Client: What is the target, and where is its site?

Consultant: It is a DUF4242 domain-containing protein from Polyangiales, possibly just one domain of it. The site spans a helical face, neighbouring strands and loops. Every structure and outcome here is computed, not measured.

Client: The target sequence is: MARIVVDQHFQRPLTEDDYTRTARRLDVRLDEHGAAWRRSYLSQDRFRMTCEFEARDVDAVRDAYLEADVPFDAIWGADVSAVEDYPELLEKLNEVEGELEEASAPRRTRRRSRSHQEARH

The starting nanobody, numbered sequentially along its chain, is: QVQLQESGGGLVQPGGSLRLSCAASGRTSSFYIMGWFRQAPGKGREFVASILWSDGDTDYTDSVKGRFTISRDNAKNTMYLQMNNLKPEDTATYYCARGFPFFGGDFGGSVDHWGQGTQVTVSS

Backbone model:
């Protein structure tokens, strides 16, 4: 498995509706190609997004995007370096996060790109 | 076509426990958030708990924190809700849900599939 990165930009700020419709179309094609989403970064002004996937190669993800008719600027394979690859740094990071989040539960590095709310219907 | 099937509801006394299950037919991709909502008679549907399928990250409504635990089994394509120390206020129909999260957005608004619901009754 390889880490694949997709860069996108939008002509107007990305809305939740546009994202949801696009994600649904893309999900079907990603699954057919054996690609799994890892995370996404949306710029604060919502004009740019970067998505990370695990897949066999770049072509698996590119084919999924093309088949789903989802525009992109670039798709590329990545080598990954992360704090989780360095146990001593991870321990130091967990200690710092524990000190900053003493009123909260998690000890590990945590990033939330999503939120949860009550159903409206 | 994806279908969600809940099970595990029932009648229990206050302080008791139940474990809800939600089996998904069809492939569940890493894009999804799955979760539980509940609806008491005469009230709106309320978020209970969620789990991100890709990494298992969880979230809970305040009133169930420390009592409920959501979990997943990827091999069985099944989500669970372990409910401990149940209270009369937990009485509701519990619905399994699947959605595509948006950055900081409303999970309930992103739901594209709902289960049929399973009744949980906590009676003294």
């Amino acid at each position: 498995m390889a880490r694949i990165v997709v860069d996108q930009h939008f002509q107007r700020p990305l809305t939740e509706d546009d994202y949801t419709r696009t994600a649904r179309r893309l999900d079907v094609r990603l699954d057919e190609h054996g690609a799994a989403w890892r995370r996404s970064y949306l710029s604060q002004d919502r004009f740019r997004m970067t998505c990370e996937f695990e897949a066999r190669d770049v072509d698996a993800v590119r084919d999924a995007y093309l088949e789903a008719d989802v525009p992109f600027d670039a798709i590329w394979g990545a080598d990954v370096s992360a704090v989780e690859d360095y146990p001593e740094l991870l321990e130091k990071l967990n200690e710092v996060e524990g000190e900053l989040e003493e009123a909260s539960a998690p000890r590990r590095t945590r990033r939330r790109s999503r939120s949860h709310q009550e159903a409206r219907h | 076509q994806v279908q969600l099937q809940e099970s595990g509801g029932g009648l229990v006394q206050p302080g008791g426990s139940l474990r809800l299950s939600c089996a998904a037919s069809g492939r569940t991709s890493s894009f999804y958030i799955m979760g539980w909502f509940r609806q008491a008679p005469g009230k709106g549907r309320e978020f209970v708990a969620s789990i991100l399928w890709s990494d298992g990250d969880t979230d809970y409504t305040d009133s169930v924190k420390g009592r409920f635990t959501i979990s997943r089994d990827n091999a069985k394509n099944t989500m669970y809700l372990q409910m401990n120390n149940l209270k009369p206020e937990d009485t509701a129909t519990y619905y399994c849900a699947r959605g595509f999260p948006f950055f900081g957005g409303d999970f309930g608004g992103s739901v594209d599939h709902w289960g049929q619901g399973t009744q949980v009754t906590v009676s003294s």

Can Phe102→Tyr + Phe103→Leu, in the binder's CDR3, out-bind the starting design?

Consultant: No, it is predicted to fall short. One ring gains a hydroxyl and the other becomes aliphatic, but neither design has a reliable pose, so contacts cannot explain why.

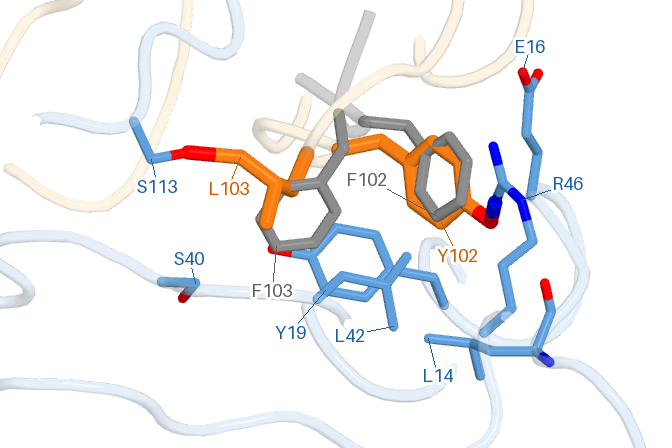
Phe102→Tyr + Phe103→Leu near target Glu16, Tyr19 and Leu42, with old side chains gray, new ones orange and target residues blue. In every panel, a dashed line is a polar contact in that particular model; the text follows the consensus of the predictions, so the two can differ.

Client: How does binding shift, if at all, with Pro101→Glu + Gly105→Tyr in CDR3?

Consultant: It shifts downward in the prediction. Replacing proline and glycine could alter the loop's shape, but no dependable pose emerges to support that.

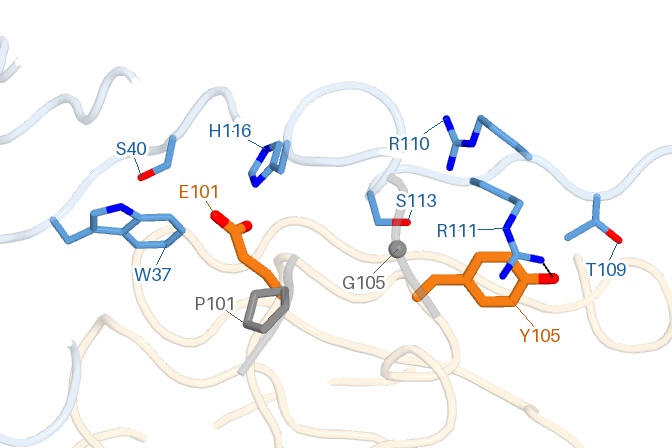
Pro101→Glu + Gly105→Tyr near target Trp37, Ser40 and Arg110, with the old binder overlaid on the new pose.

Client: Should Ser29→Glu + Gly104→His go into affinity maturation?

Consultant: No, the pair is predicted to undermine binding. It adds an acid to CDR1 and a ring to CDR3, and the binder's placement remains too uncertain to say why it loses. We keep the starting design.

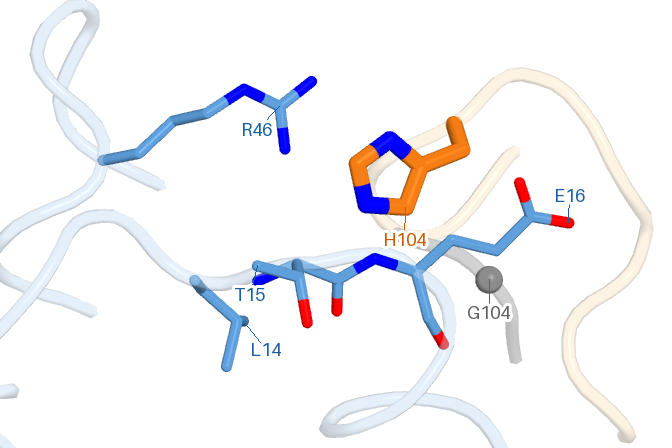
Gly104→His near target Thr15, Glu16 and Arg46, with the old binder overlaid on the new pose.

Client: Were the binder to carry Phe31→Met + Ser54→Asn, how would it fare?

Consultant: Likely better than the start, and a credible pose now appears. Met31 in CDR1 packs against the target's Ala23, Asp27 and Trp37. Asn54 in CDR2 rests on Trp37 and hydrogen-bonds to the backbone of Trp37 and Arg38. Flexible methionine may settle more easily than a rigid ring, while an amide suits exposed backbone. Neither mutation can take sole credit, and both carry forward.

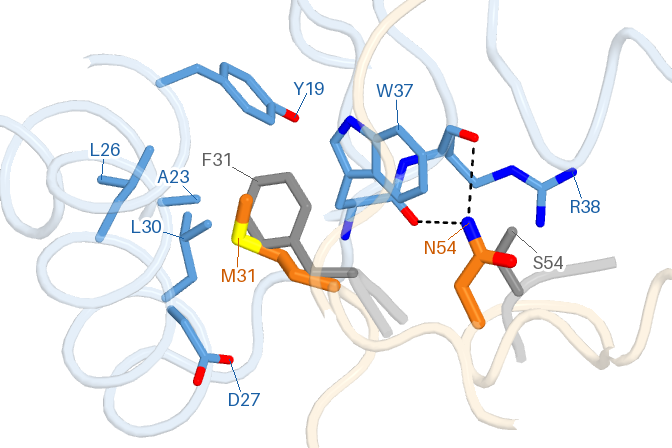
Phe31→Met + Ser54→Asn beside target Ala23, Asp27, Trp37 and Arg38.

Client: Does Phe107→Ile + Ser110→Ala sacrifice binding strength?

Consultant: No, predicted strength is about preserved, though the pose moves. CDR3 position 107 has no lasting target contact with either side chain, and Ala110 gives up only the serine's faint touch on the target's Glu16. Little seems to be at stake, and neither mutation is kept.

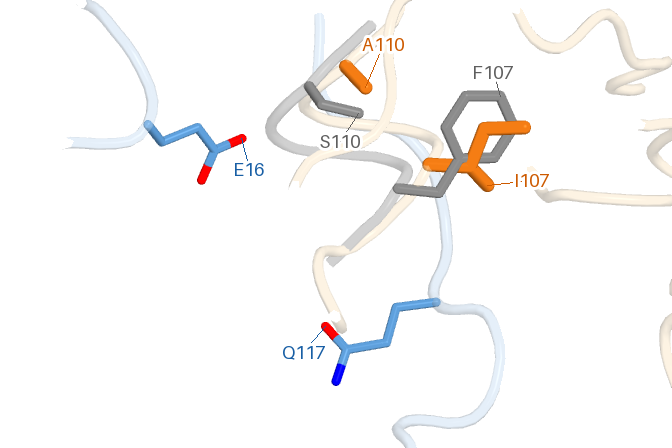
Phe107→Ile + Ser110→Ala with target Glu16 and Gln117.

Client: Would Ser29→Leu bind less well than the best design so far?

Consultant: No, it is expected to bind better. In CDR1, Ser29 hydrogen-bonds to the target's Asp27, whereas leucine lies against Asp27, Val28 and Asp31. As the pose adjusts, the binder's Phe100 loses its packing on Asp27, but Ser30 and the Met31 backbone gain hydrogen bonds to that acid. Leucine probably helps by covering more of the helix while its neighbours take over the polar role. It carries forward.

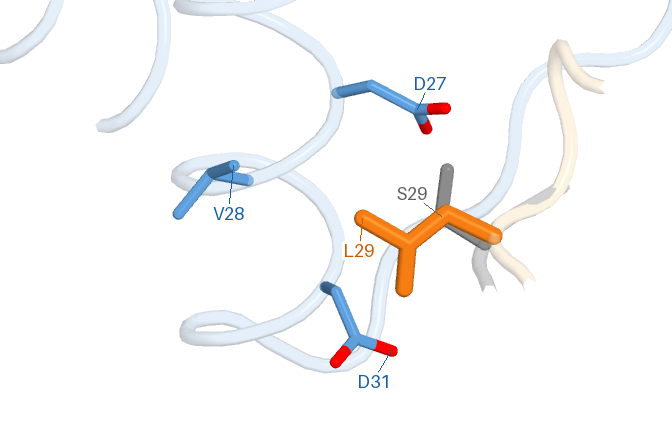
Ser29→Leu beside target Asp27, Val28 and Asp31.

Client: Can Ser30→Leu + Phe107→Asn out-bind the best design so far?

Consultant: No, it falls far short in the prediction and has no trustworthy pose. Ser30 hydrogen-bonds to the target's Asp27 and the Trp37 backbone, while fitting against Ala36 and Trp37. Leucine is bulkier and lacks the hydroxyl. Since Phe107 makes no consistent contact, position 30 is the likelier cause, though the pair does not isolate it.

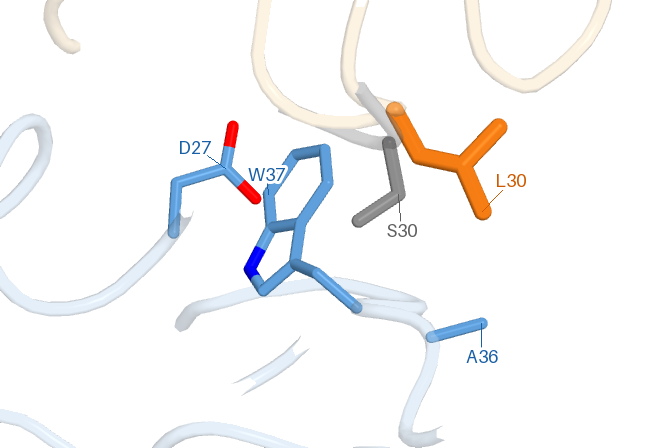
Ser30→Leu beside target Asp27, Ala36 and Trp37.

Client: Which way, if any, does Asn54→Ser + Phe102→Leu move binding?

Consultant: Downward, as modelled, with an altered pose. The shorter Ser54 loses asparagine's backbone hydrogen bonds and only grazes the target's Trp37. Phe102 nestles among the target's Thr15, Glu16, Tyr19, Leu42 and Arg46, whereas leucine merely brushes Glu16 and Thr20. Either loss could account for the decline.

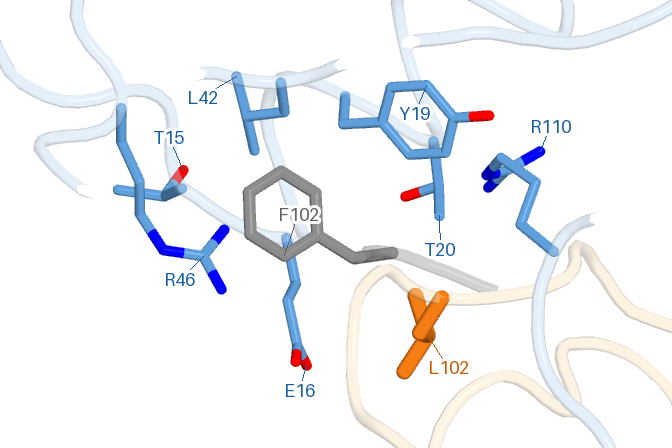
Phe102→Leu among target Glu16, Tyr19, Thr20, Leu42 and Arg46.

Client: Does Phe102→Val + Gly104→Phe belong in affinity maturation?

Consultant: No, it is predicted to undermine binding severely, leaving the pose unresolved. Valine is probably too small to replace the ring against the target's Tyr19 and Leu42. Gly104 only skims the target's Glu118 and Ala119, but a bulky replacement might also distort CDR3.

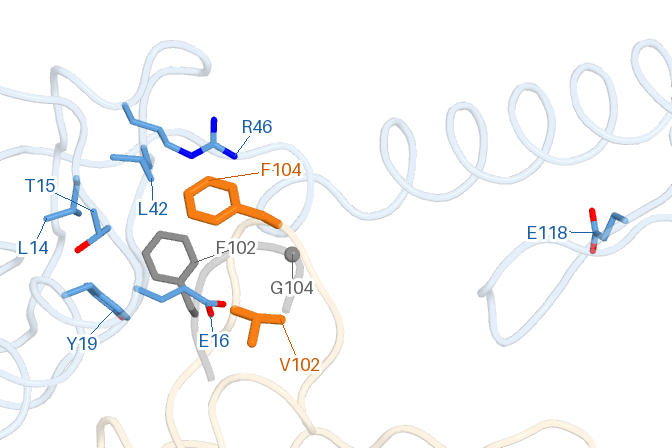
Phe102→Val + Gly104→Phe near target Tyr19, Leu42, Arg46 and Glu118.

Client: How would a binder carrying Asn54→Trp + Phe102→Lys fare?

Consultant: Likely far worse than the best design so far, with no convincing pose. Tryptophan removes the amide that bonds to the target's backbone. Lysine replaces a flat hydrophobic ring with a flexible, charged chain, in a patch that includes the target's positive Arg46. Both are plausible causes.

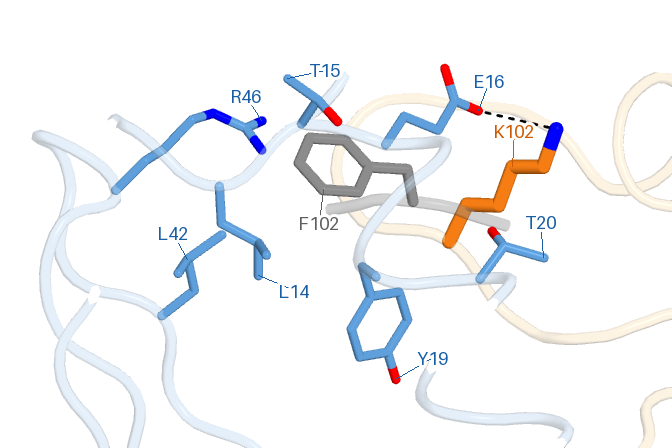
Phe102→Lys near target Glu16, Tyr19, Leu42 and Arg46.

Client: Does Phe102→Thr alone cost binding strength?

Consultant: Yes, predicted strength drops sharply, and the pose becomes unreliable. This isolates position 102. Small, polar threonine presumably cannot cover the patch around the target's Tyr19 and Leu42 as phenylalanine does, which also fits the losses in designs with leucine, valine or lysine there.

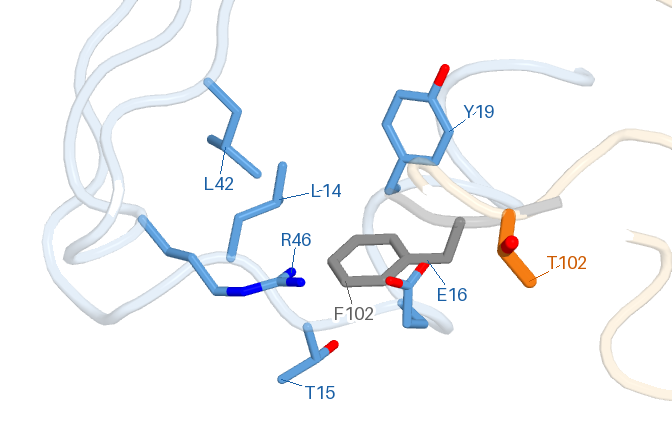
Phe102→Thr near target Thr15, Glu16, Tyr19, Leu42 and Arg46.

Client: Would Asn54→Phe + Gly105→Trp bind less well than the best design so far?

Consultant: Yes, much less well in the prediction, and without a settled pose. Phenylalanine's side chain cannot replace asparagine's hydrogen bonds to the target's Trp37 and Arg38. Gly105 has only a glancing contact with the target's Glu118, but tryptophan could crowd the loop, so the blame may be shared.

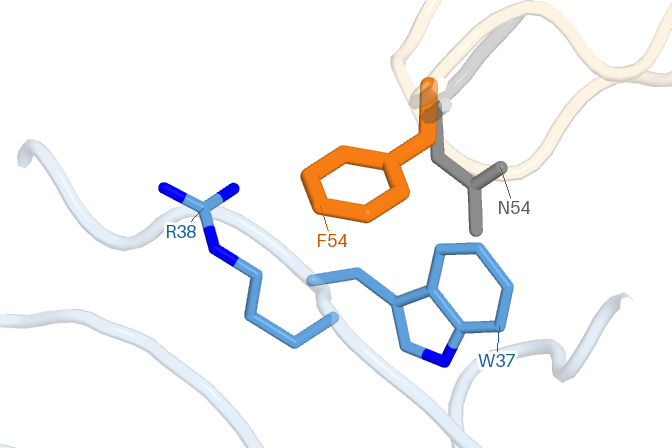
Asn54→Phe beside target Trp37 and Arg38.

Client: Can Asp59→Glu + Gly105→Asp beat the best design so far?

Consultant: No, it is predicted to roughly tie. In CDR2, the longer Glu59 turns a marginal contact with the target's Arg112 into packing and a salt bridge. However, Asp105 sits near the target's Glu16, a like charge, and the binder's Arg27 stops packing on Asp31 as the pose changes. These effects may cancel, and neither mutation is kept.

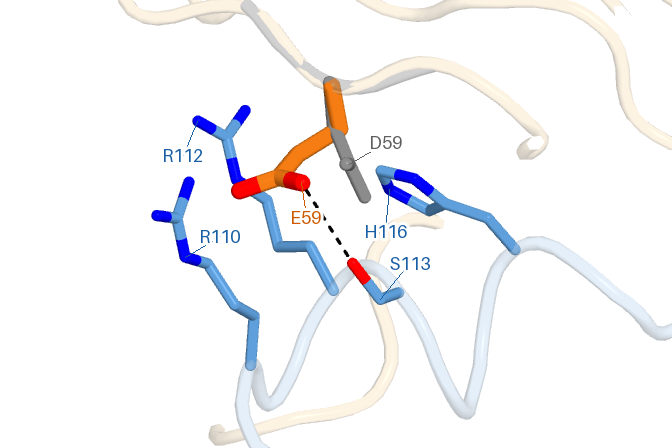
Asp59→Glu near target Arg110 and Arg112, with the old binder overlaid on the new pose.

Client: What shift in binding, if any, comes with Arg27→Gln?

Consultant: A downward one is predicted. In CDR1, Arg27 packs on the target's Asp31 and forms a salt bridge with it, while neutral glutamine offers only a hydrogen bond. The pose also moves, costing Ser30 its packing on the target's Ala36 and Asn54 its bond to the Trp37 backbone. The charge pair therefore seems to help position the binder, and arginine stays.

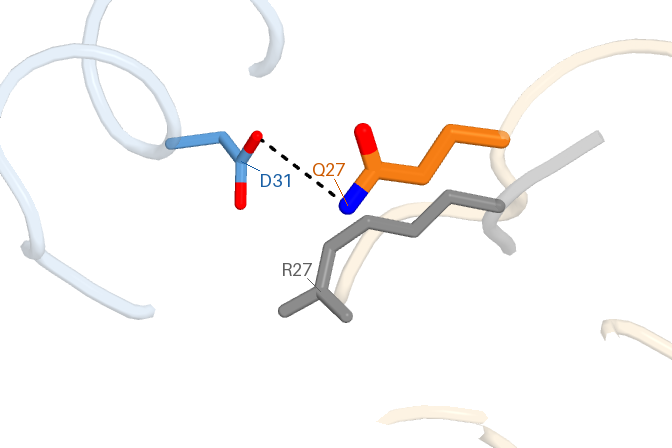
Arg27→Gln beside target Asp31.

Client: Should Tyr32→Gln + Phe100→Tyr go into affinity maturation?

Consultant: Yes, the pair is predicted to boost binding greatly. In CDR3, Phe100 packs on the target's Tyr19, Thr20, Ala23 and Arg24. In the shifted pose, Tyr100 keeps Ala23 and Arg24, leaves the other two, and both packs on and hydrogen-bonds to Asp27. CDR1 position 32 goes from lightly touching Arg24 and Asp27 to touching just Asp27. The binder's Arg27 loses its packing on Asp31 but retains the salt bridge. Tyrosine's hydroxyl is an appealing explanation, though glutamine may contribute. Both carry forward.

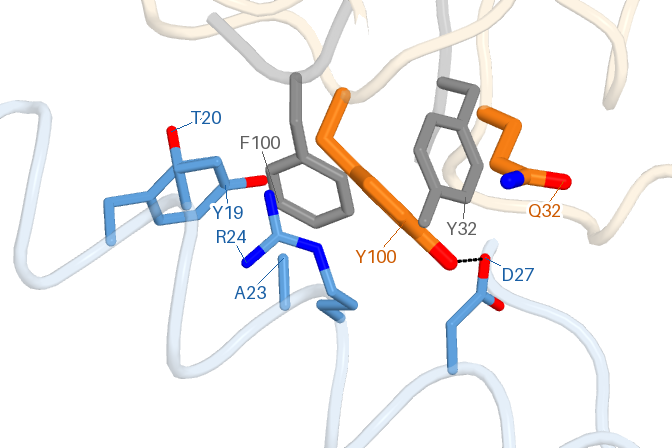
Tyr32→Gln + Phe100→Tyr beside target Ala23, Arg24 and Asp27.

Client: Which design is best overall?

Consultant: The one carrying Ser29→Leu + Phe31→Met + Tyr32→Gln + Ser54→Asn + Phe100→Tyr. It is predicted to bind far better than the start, with moderate confidence in its interface.

Its sequence is: QVQLQESGGGLVQPGGSLRLSCAASGRTLSMQIMGWFRQAPGKGREFVASILWNDGDTDYTDSVKGRFTISRDNAKNTMYLQMNNLKPEDTATYYCARGYPFFGGDFGGSVDHWGQGTQVTVSS

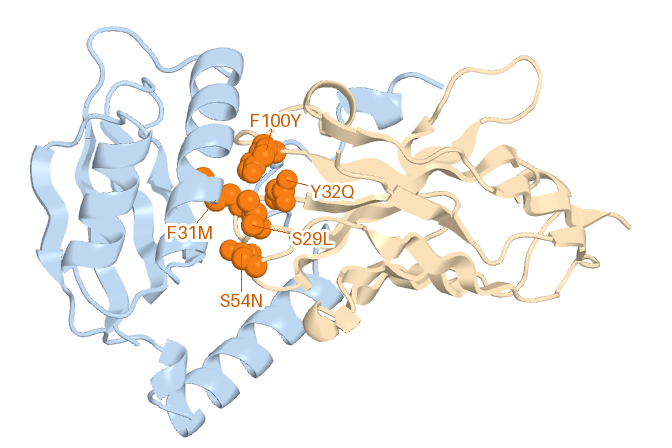
The whole final complex, with the target pale blue, the binder pale orange and side chains that differ from the start as orange spheres.

Client: So what does this target want from a binder?

Consultant: Along the target's helix, the predictions favor hydrophobic packing from Leu29 and Met31, with hydrogen bonds to the target's Asp27 from Ser30, the Met31 backbone and Tyr100. They favor a positive side chain at binder position 27 facing the target's Asp31, and the binder's Asp112 also pairs with the target's Arg24.

Around the target's Trp37, they favor compact polar side chains that can bond to backbone, namely Ser30 and Asn54, with Leu52 packing alongside. The target's Tyr19 and Leu42 patch appears to want the ring of Phe102, while neighbouring Phe103 also reaches Ser40 and Met49.

Above all, the predictions argue against a small, polar side chain at binder position 102, and against neutralizing position 27. Less certainly, because these mutations come in pairs, they discourage aliphatic or charged replacements at 102, bulk at 30, any of the tested substitutes for Asn54, and large rings replacing the CDR3 glycines at 104 and 105.